Redesigning a minibinder against the SAS-6 N-terminal domain

The target was an oomycete protein containing the N-terminal domain of spindle assembly abnormal protein 6 (SAS-6). Its site combined exposed strand edges, a sheet face, and a neighbouring helix and loop.

Target sequence: MPQQVGTLEAIKVKILILGDDADIHAVKVELSTESDLFFLYVHTCDVDAFHVMQDQQKLMIEFADYANVLIRMLNNCIKEPHNHLAVYLMQADGRARLDFIQNMEYKFVELLSVDFLRVTEDAIRQHISFRYNSMKSRLQVLQTRLHEVSSIVKTKNPSLLLQLQKTGSASNPSKSRYLTH

Starting binder, 71 residues: MSAAEVLRRYLARVREEQAARGEGRVYPAQVIPLRDPDTGEPVGLYLWDKPVDEATLEELEAIFRENGLDR

Co-folded model of the target and the binder:
């Protein structure tokens, strides 16, 4: 949940191209934060939606370039924040809009507006449950594979297994992050 | 014009547009690019989850000032 107090949180921006390099069907952008699993906004743009946006905003880009343009605009905001702003506007009904603004000598210019929708709580719960179960299954597979590799190493080279365990290749990166600082 | 002044003017325009459409309420606005507080380098996108009003604008302007975006 967004907190009741305004705080600064890093937004994770995930840009997905749906289709293949020769035949892009859609561009999808997901905005999320680490602190609130229920903060999830999605923009999906297929060719037809892109043409509507292109006409409405007078864009001089083609659909094939759209994902790259989005990446460049985001990077400009990071690299040149004096000249490039991104403003995210949310409404109570779940509509939102990301506006890219260029600061110019005599004016500022709205370069692109991207419409987002908040993913419903039920859809988020299903998404989280699916991802949790998928990650749990992957963990079980990796644990099984690790046991198989460890057994092979134990039979063929016991001193190597002891080495790996001594050098902190014992398995817990979270434990490593925790230990000092 | 500074990035902070652009933000102020842009958010004021958004509030006027929303009022003219009869939507009635200024919705939360979020300013996205900020500097890494540890390194001072520009970093990714930041979320500001508060309604846009005078107090929120003052807070956003202060954040911009702390990051050198008010000049």
């Amino acid at each position: 949940m967004p907190q009741q107090v305004g705080t600064l949180e890093a937004i994770k921006v995930k840009i997905l191209i749906l289709g293949d390099d020769a035949d892009i069907h859609a561009v999808k952008v997901e905005l999320s934060t680490e602190s609130d699993l229920f903060f999830l906004y999605v923009h999906t743009c297929d060719v037809d939606a892109f043409h509507v946006m292109q006409d409405q905003q007078k864009l001089m880009i083609e659909f094939a370039d759209y994902a790259n343009v989005l990446i460049r605009m985001l990077n400009n905001c990071i690299k040149e924040p004096h000249n490039h702003l991104a403003v995210y506007l949310m409404q109570a009904d779940g509509r939102a809009r990301l506006d890219f603004i260029q600061n110019m000598e005599y004016k500022f210019v709205e370069l692109l507006s991207v419409d987002f929708l908040r993913v419903t709580e039920d859809a988020i719960r299903q998404h989280i449950s699916f991802r949790y179960n998928s990650m749990k299954s992957r963990l079980q597979v990796l644990q099984t594979r690790l046991h198989e590799v460890s057994s092979i190493v134990k039979t063929k080279n016991p001193s190597l297994l002891l080495q790996l365990q001594k050098t902190g290749s014992a398995s817990n990166p979270s434990k490593s992050r925790y230990l000092t600082h | 014009m500074s990035a902070a002044e652009v933000l102020r003017r842009y958010l004021a325009r958004v509030r006027e547009e929303q009022a003219a459409r009869g939507e009635g309420r200024v919705y939360p606005a979020q300013v996205i690019p900020l500097r890494d507080p540890d390194t001072g380098e520009p970093v990714g996108l930041y979320l500001w989850d508060k309604p846009v009003d005078e107090a929120t604008l003052e807070e956003l302007e202060a954040i911009f000032r702390e990051n050198g975006l008010d000049r």

The binder's first helix lay across target Leu85, Val87 and Phe108, while its second strand paired with target Glu9 and Ile11. All structures and outcomes here were predicted, and none came from measurement. Each round altered the template, meaning the best design so far.

Round 1. Q30H and R35L changed the binder's first strand, where Gln30 grazed target Ala86 and Val87 and Arg35 had no lasting partner. Predicted binding was weaker. The variant could not be placed reliably on the target, leaving the cause unknown.

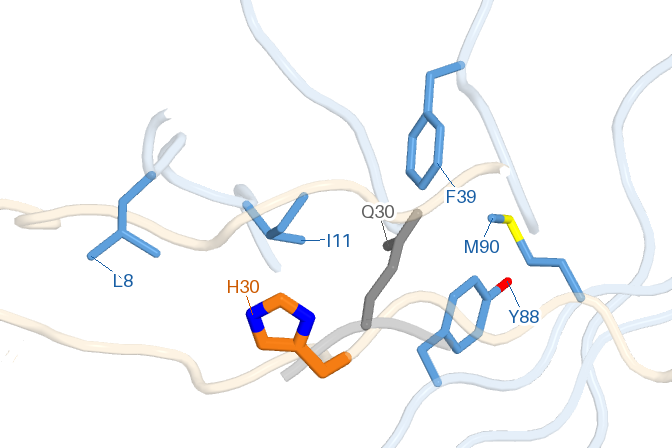
Q30H is shown near target Leu8 and Tyr88, with the old side chain gray, the new one orange and target residues blue. Only one of the repeated predictions is pictured each time, with dashes for its possible hydrogen bonds; the text follows the consensus of the predictions, so the two can differ.

Round 2. R35L was paired with L47M. Binder Leu47 had made a backbone hydrogen bond with target Glu9 and rested against Ile11 and Phe39. The pair underperformed in silico. No dependable structure emerged, and R35L, though common to both rounds, was never tested alone.

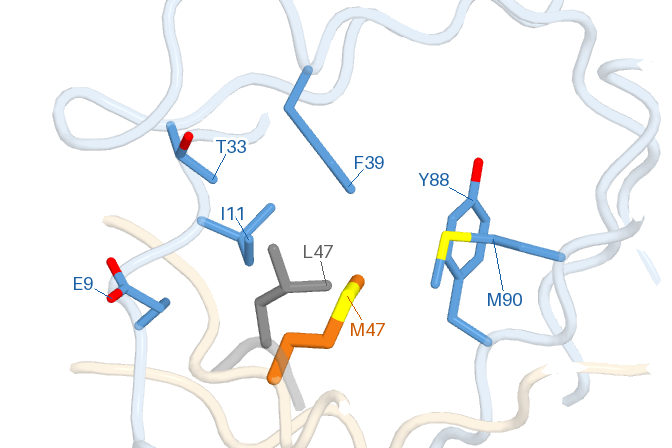
L47M is shown with target Glu9, Ile11 and Phe39.

Round 3. L7I and R9F altered the first helix, where binder Leu7 brushed target Leu85 and Val87, and binder Arg9 brushed target Phe108. This design was predicted to bind more weakly. Its placement was too uncertain to suggest why.

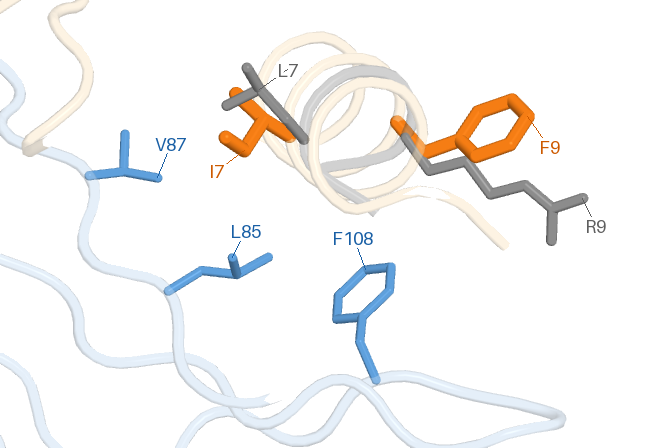
L7I and R9F are shown with target Leu85, Val87 and Phe108.

Round 4. Q30I came with Y46E, which replaced a binder tyrosine lying over target Leu8, Glu9 and Ala10. The modelled interface improved, and both changes entered the template. Binder Glu46 retained packing against target Leu8, while Ile30 only skimmed target Ala86. Isoleucine's preference for strands may have helped, as may a new backbone hydrogen bond from binder Leu69 to target His82.

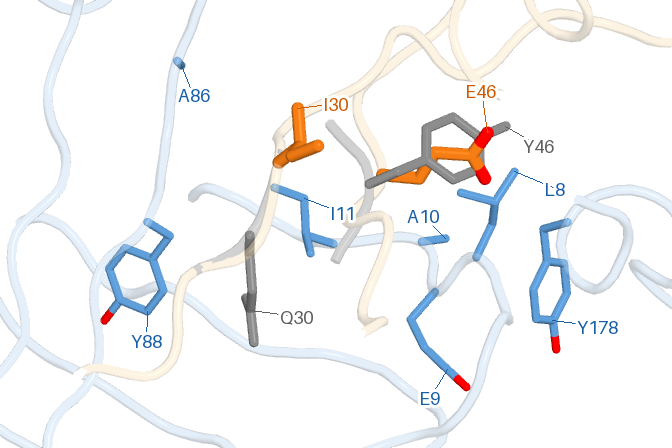
Y46E and Q30I are shown with target Leu8, Glu9, Ala10 and Ala86.

Round 5. E17Y, R21F and E46K replaced charged binder residues. Glu17 had formed a salt bridge with target Arg97, Arg21 had sat near that same positive charge, and Glu46 had touched target Leu8. Predicted binding was much weaker, with no trustworthy arrangement of the complex. Losing the salt bridge or reversing the charge at position 46 may have outweighed any relief from repulsion.

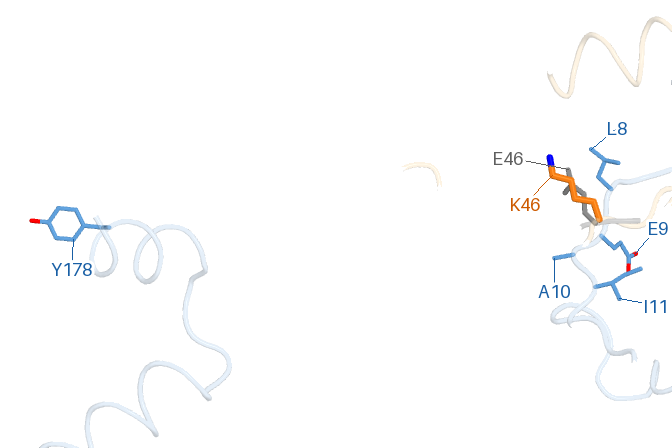
E46K is shown with target Leu8, Glu9 and Ala10.

Round 6. P28Y and D49R changed binder Pro28, loosely touching target Val87 through Leu89, and binder Asp49, backbone-paired with target Thr7. The modelled interface deteriorated. Arg49 gained a salt bridge to target Asp36 and packing against Phe39 and Met90, but binder Tyr10 lost its packing with target Val87. The larger side chains may have disturbed the existing fit.

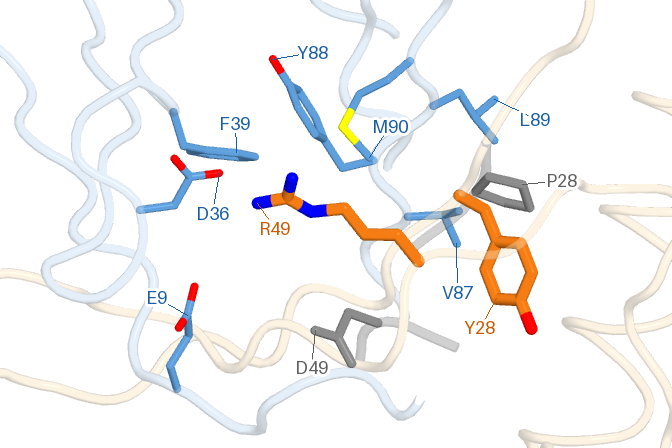
D49R and P28Y are shown with target Asp36, Phe39, Tyr88 and Met90.

Round 7. M1K, E23V and I30V were combined. Binder Met1 had contacted target Asn103 and Lys107, Glu23 had hydrogen-bonded to target Gln91, and Ile30 had grazed target Ala86. The combination underperformed in silico. Lys1 kept a backbone bond to target Asn103, but the Lys107 packing and Gln91 bond disappeared, and either loss could have mattered.

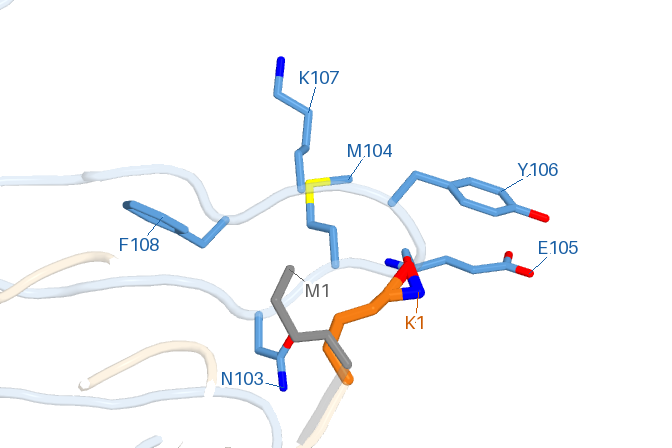
M1K is shown with target Asn103 and Lys107.

Round 8. P28A and D49T revisited the positions beside target Tyr88 and Thr7, while N67H replaced a second-helix asparagine just reaching target Leu8. Predicted binding was stronger, and all three were kept. Binder His67 packed against target Leu8, and binder Ile30 against target Val87. This added packing may have offset the backbone bond lost at position 49.

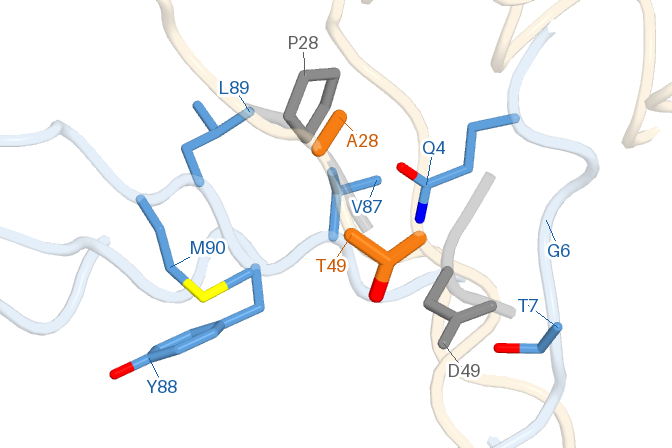
D49T and P28A are shown with target Thr7, Tyr88 and Met90.

Round 9. A3K and R9Y replaced binder Ala3, beside target His82 and Leu85, and binder Arg9, at the edge of target Phe108. The variant was predicted to bind more weakly. Lys3 hydrogen-bonded to the backbone of target Pro81 and Tyr9 met target Phe108, but binder Val6, Arg13 and Ile30 lost packing, suggesting a shifted helix.

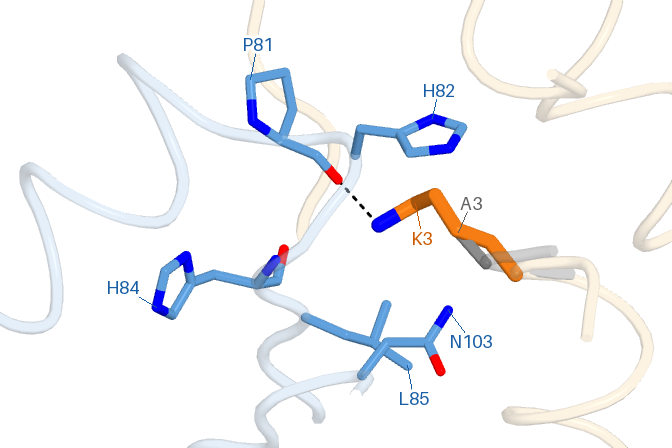
A3K is shown with target Pro81, His82 and Leu85.

Round 10. R9E reversed the charge beside target Phe108, and L69V shortened a binder residue touching target Pro81 and His82. The design outperformed the template in silico and replaced it. Glu9 packed against target Phe108, Val69 preserved the old contacts, and binder Met1 gained a backbone bond to target His82. The first helix may have settled more favorably.

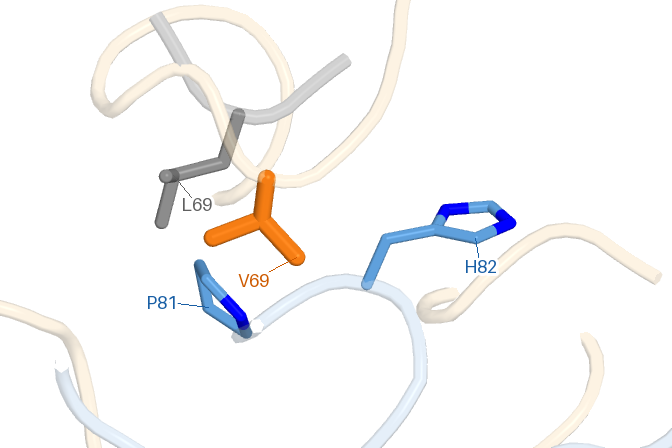
L69V is shown with target Pro81 and His82.

Round 11. E23H and R35A changed residues lightly touching target Gln91 and Pro81, respectively, while L47Y replaced the leucine against target Ile11 and Phe39. The modelled interface deteriorated sharply. Binder Tyr47 kept its strand pairing but lost target Phe39, and binder Ile30 and Ile32 also lost packing. Tyrosine may have been too bulky here.

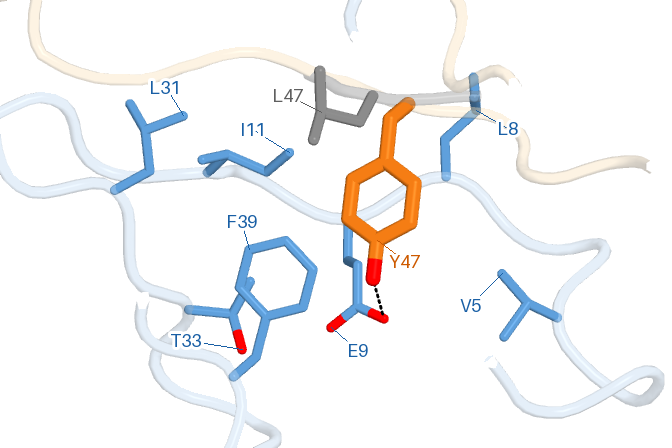
L47Y is shown with target Glu9, Ile11 and Phe39.

Round 12. A3K returned with R25Y. Binder Ala3 had rested on target Leu85, and Arg25 had skimmed target Met90 through Ala92. Predicted binding was far weaker, although Tyr25 gained packing and a hydrogen bond to target Arg97. As in round 9, Lys3 reached target Pro81 while binder Val6 lost target Leu85, which cast suspicion on the lysine without isolating it.

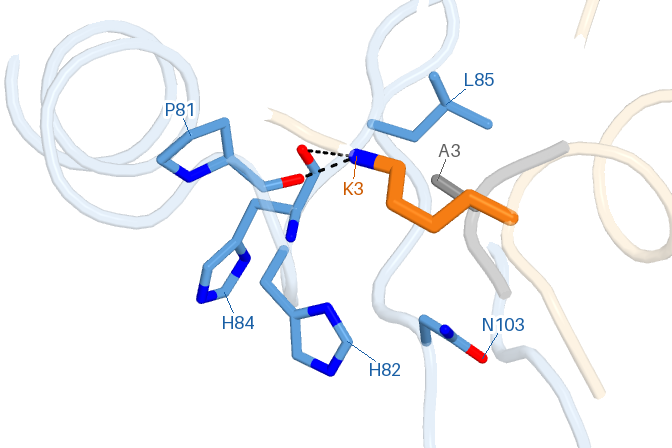
A3K is shown with target Pro81, His82, Leu85 and Asn103.

Round 13. E9P, A28G and L45N came together. Binder Glu9 had touched target Phe108, Ala28 had bordered target Tyr88, and Leu45 had nestled against target Ile11, Cys77 and Ile78. The variant underperformed greatly in silico. Asn45 kept its backbone pairing but lost target Cys77. Proline in a helix, flexible glycine in a strand and a polar group in a hydrophobic patch were all plausible causes.

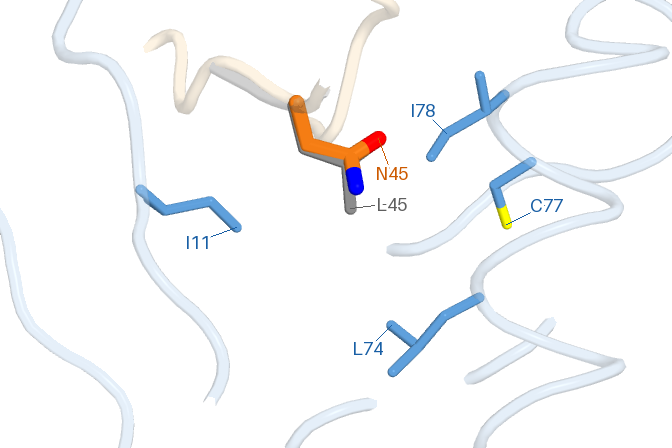
L45N is shown with target Ile11, Leu74, Cys77 and Ile78.

Round 14. Y27F, A29R and L34W altered the first strand. Binder Tyr27 had packed against target Met1, Pro2 and Val5, Ala29 had paired with target Tyr88, and Leu34 had grazed target Ala10. The design was predicted to bind much more weakly. Arg29 formed a salt bridge with target Glu9, but Phe27 retained only backbone pairing and Trp34 found no stable partner. Packing losses elsewhere suggested crowding.

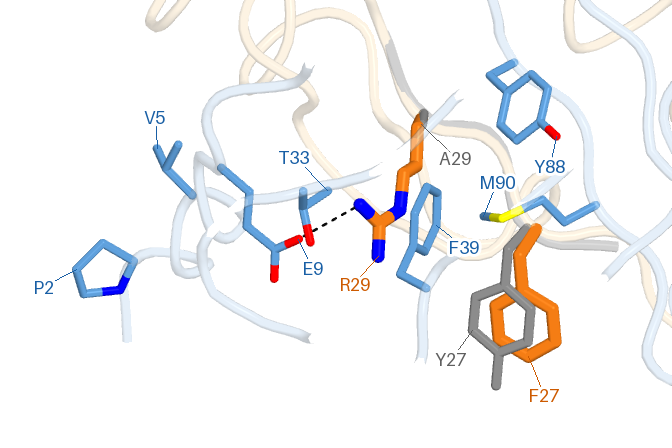
A29R and Y27F are shown with target Val5, Glu9, Tyr88 and Met90.

Round 15. E23L changed the binder loop residue brushing target Gln91, while A55I and F64L changed residues without persistent target contacts. The modelled interface improved, and this became the template. Leu23 packed against target Gln91, which neither valine nor histidine had achieved. Ile55 and Leu64 stayed off the interface, so any contribution from them was presumably indirect.

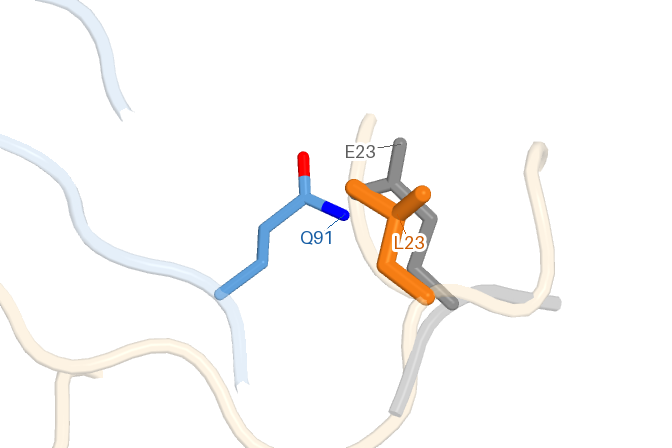
E23L is shown with target Gln91.

Round 16. A29G and T49A trimmed binder residues backbone-paired with target Tyr88 and Thr7, respectively. Predicted binding was essentially unchanged, and the template stayed. Gly29 kept its pairing and Ala49 paired with target Gly6 instead, suggesting that the backbone mattered more than the trimmed atoms.

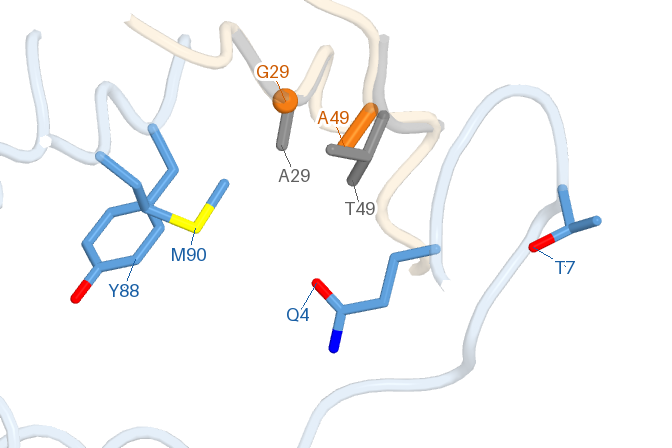
A29G and T49A are shown with target Thr7 and Tyr88.

The best design came from round 15 and far outperformed the start in silico, with a confidently modelled interface. It carried R9E, E23L, P28A, Q30I, Y46E, D49T, A55I, F64L, N67H and L69V.

Final sequence: MSAAEVLREYLARVREEQAARGLGRVYAAIVIPLRDPDTGEPVGLELWTKPVDEITLEELEAILREHGVDR

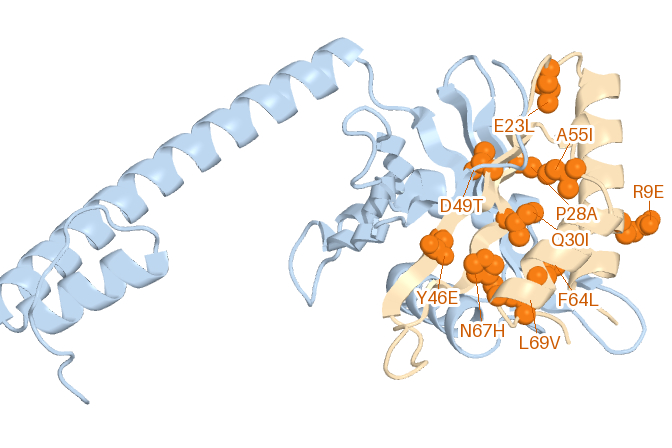
The final complex is shown with the target pale blue, the binder pale orange and side chains that differ from the start as orange spheres.

The predictions favored a binder that paired with both target strand edges: binder positions 27, 29 and 31 with target Met90, Tyr88 and Ala86, and positions 45, 47 and 49 with target Ile11, Glu9 and Thr7. On the binder's first helix, small Ala3, hydrophobic Val6, Leu7 and Val14, and aromatic Tyr10 covered the sheet face, while Arg13 and Glu17 formed salt bridges with target Glu110 and Arg97.

Because changes always came in groups, individual preferences remained tentative. The models favored leucine at binder positions 23, 45 and 47, isoleucine at 30, valine at 69, glutamate at 9 and 46, and compact residues at 28, 29 and 49. They disfavored lysine at 3, proline within the helix, asparagine at 45, tyrosine at 47, and long side chains that gained a salt bridge at the expense of existing packing.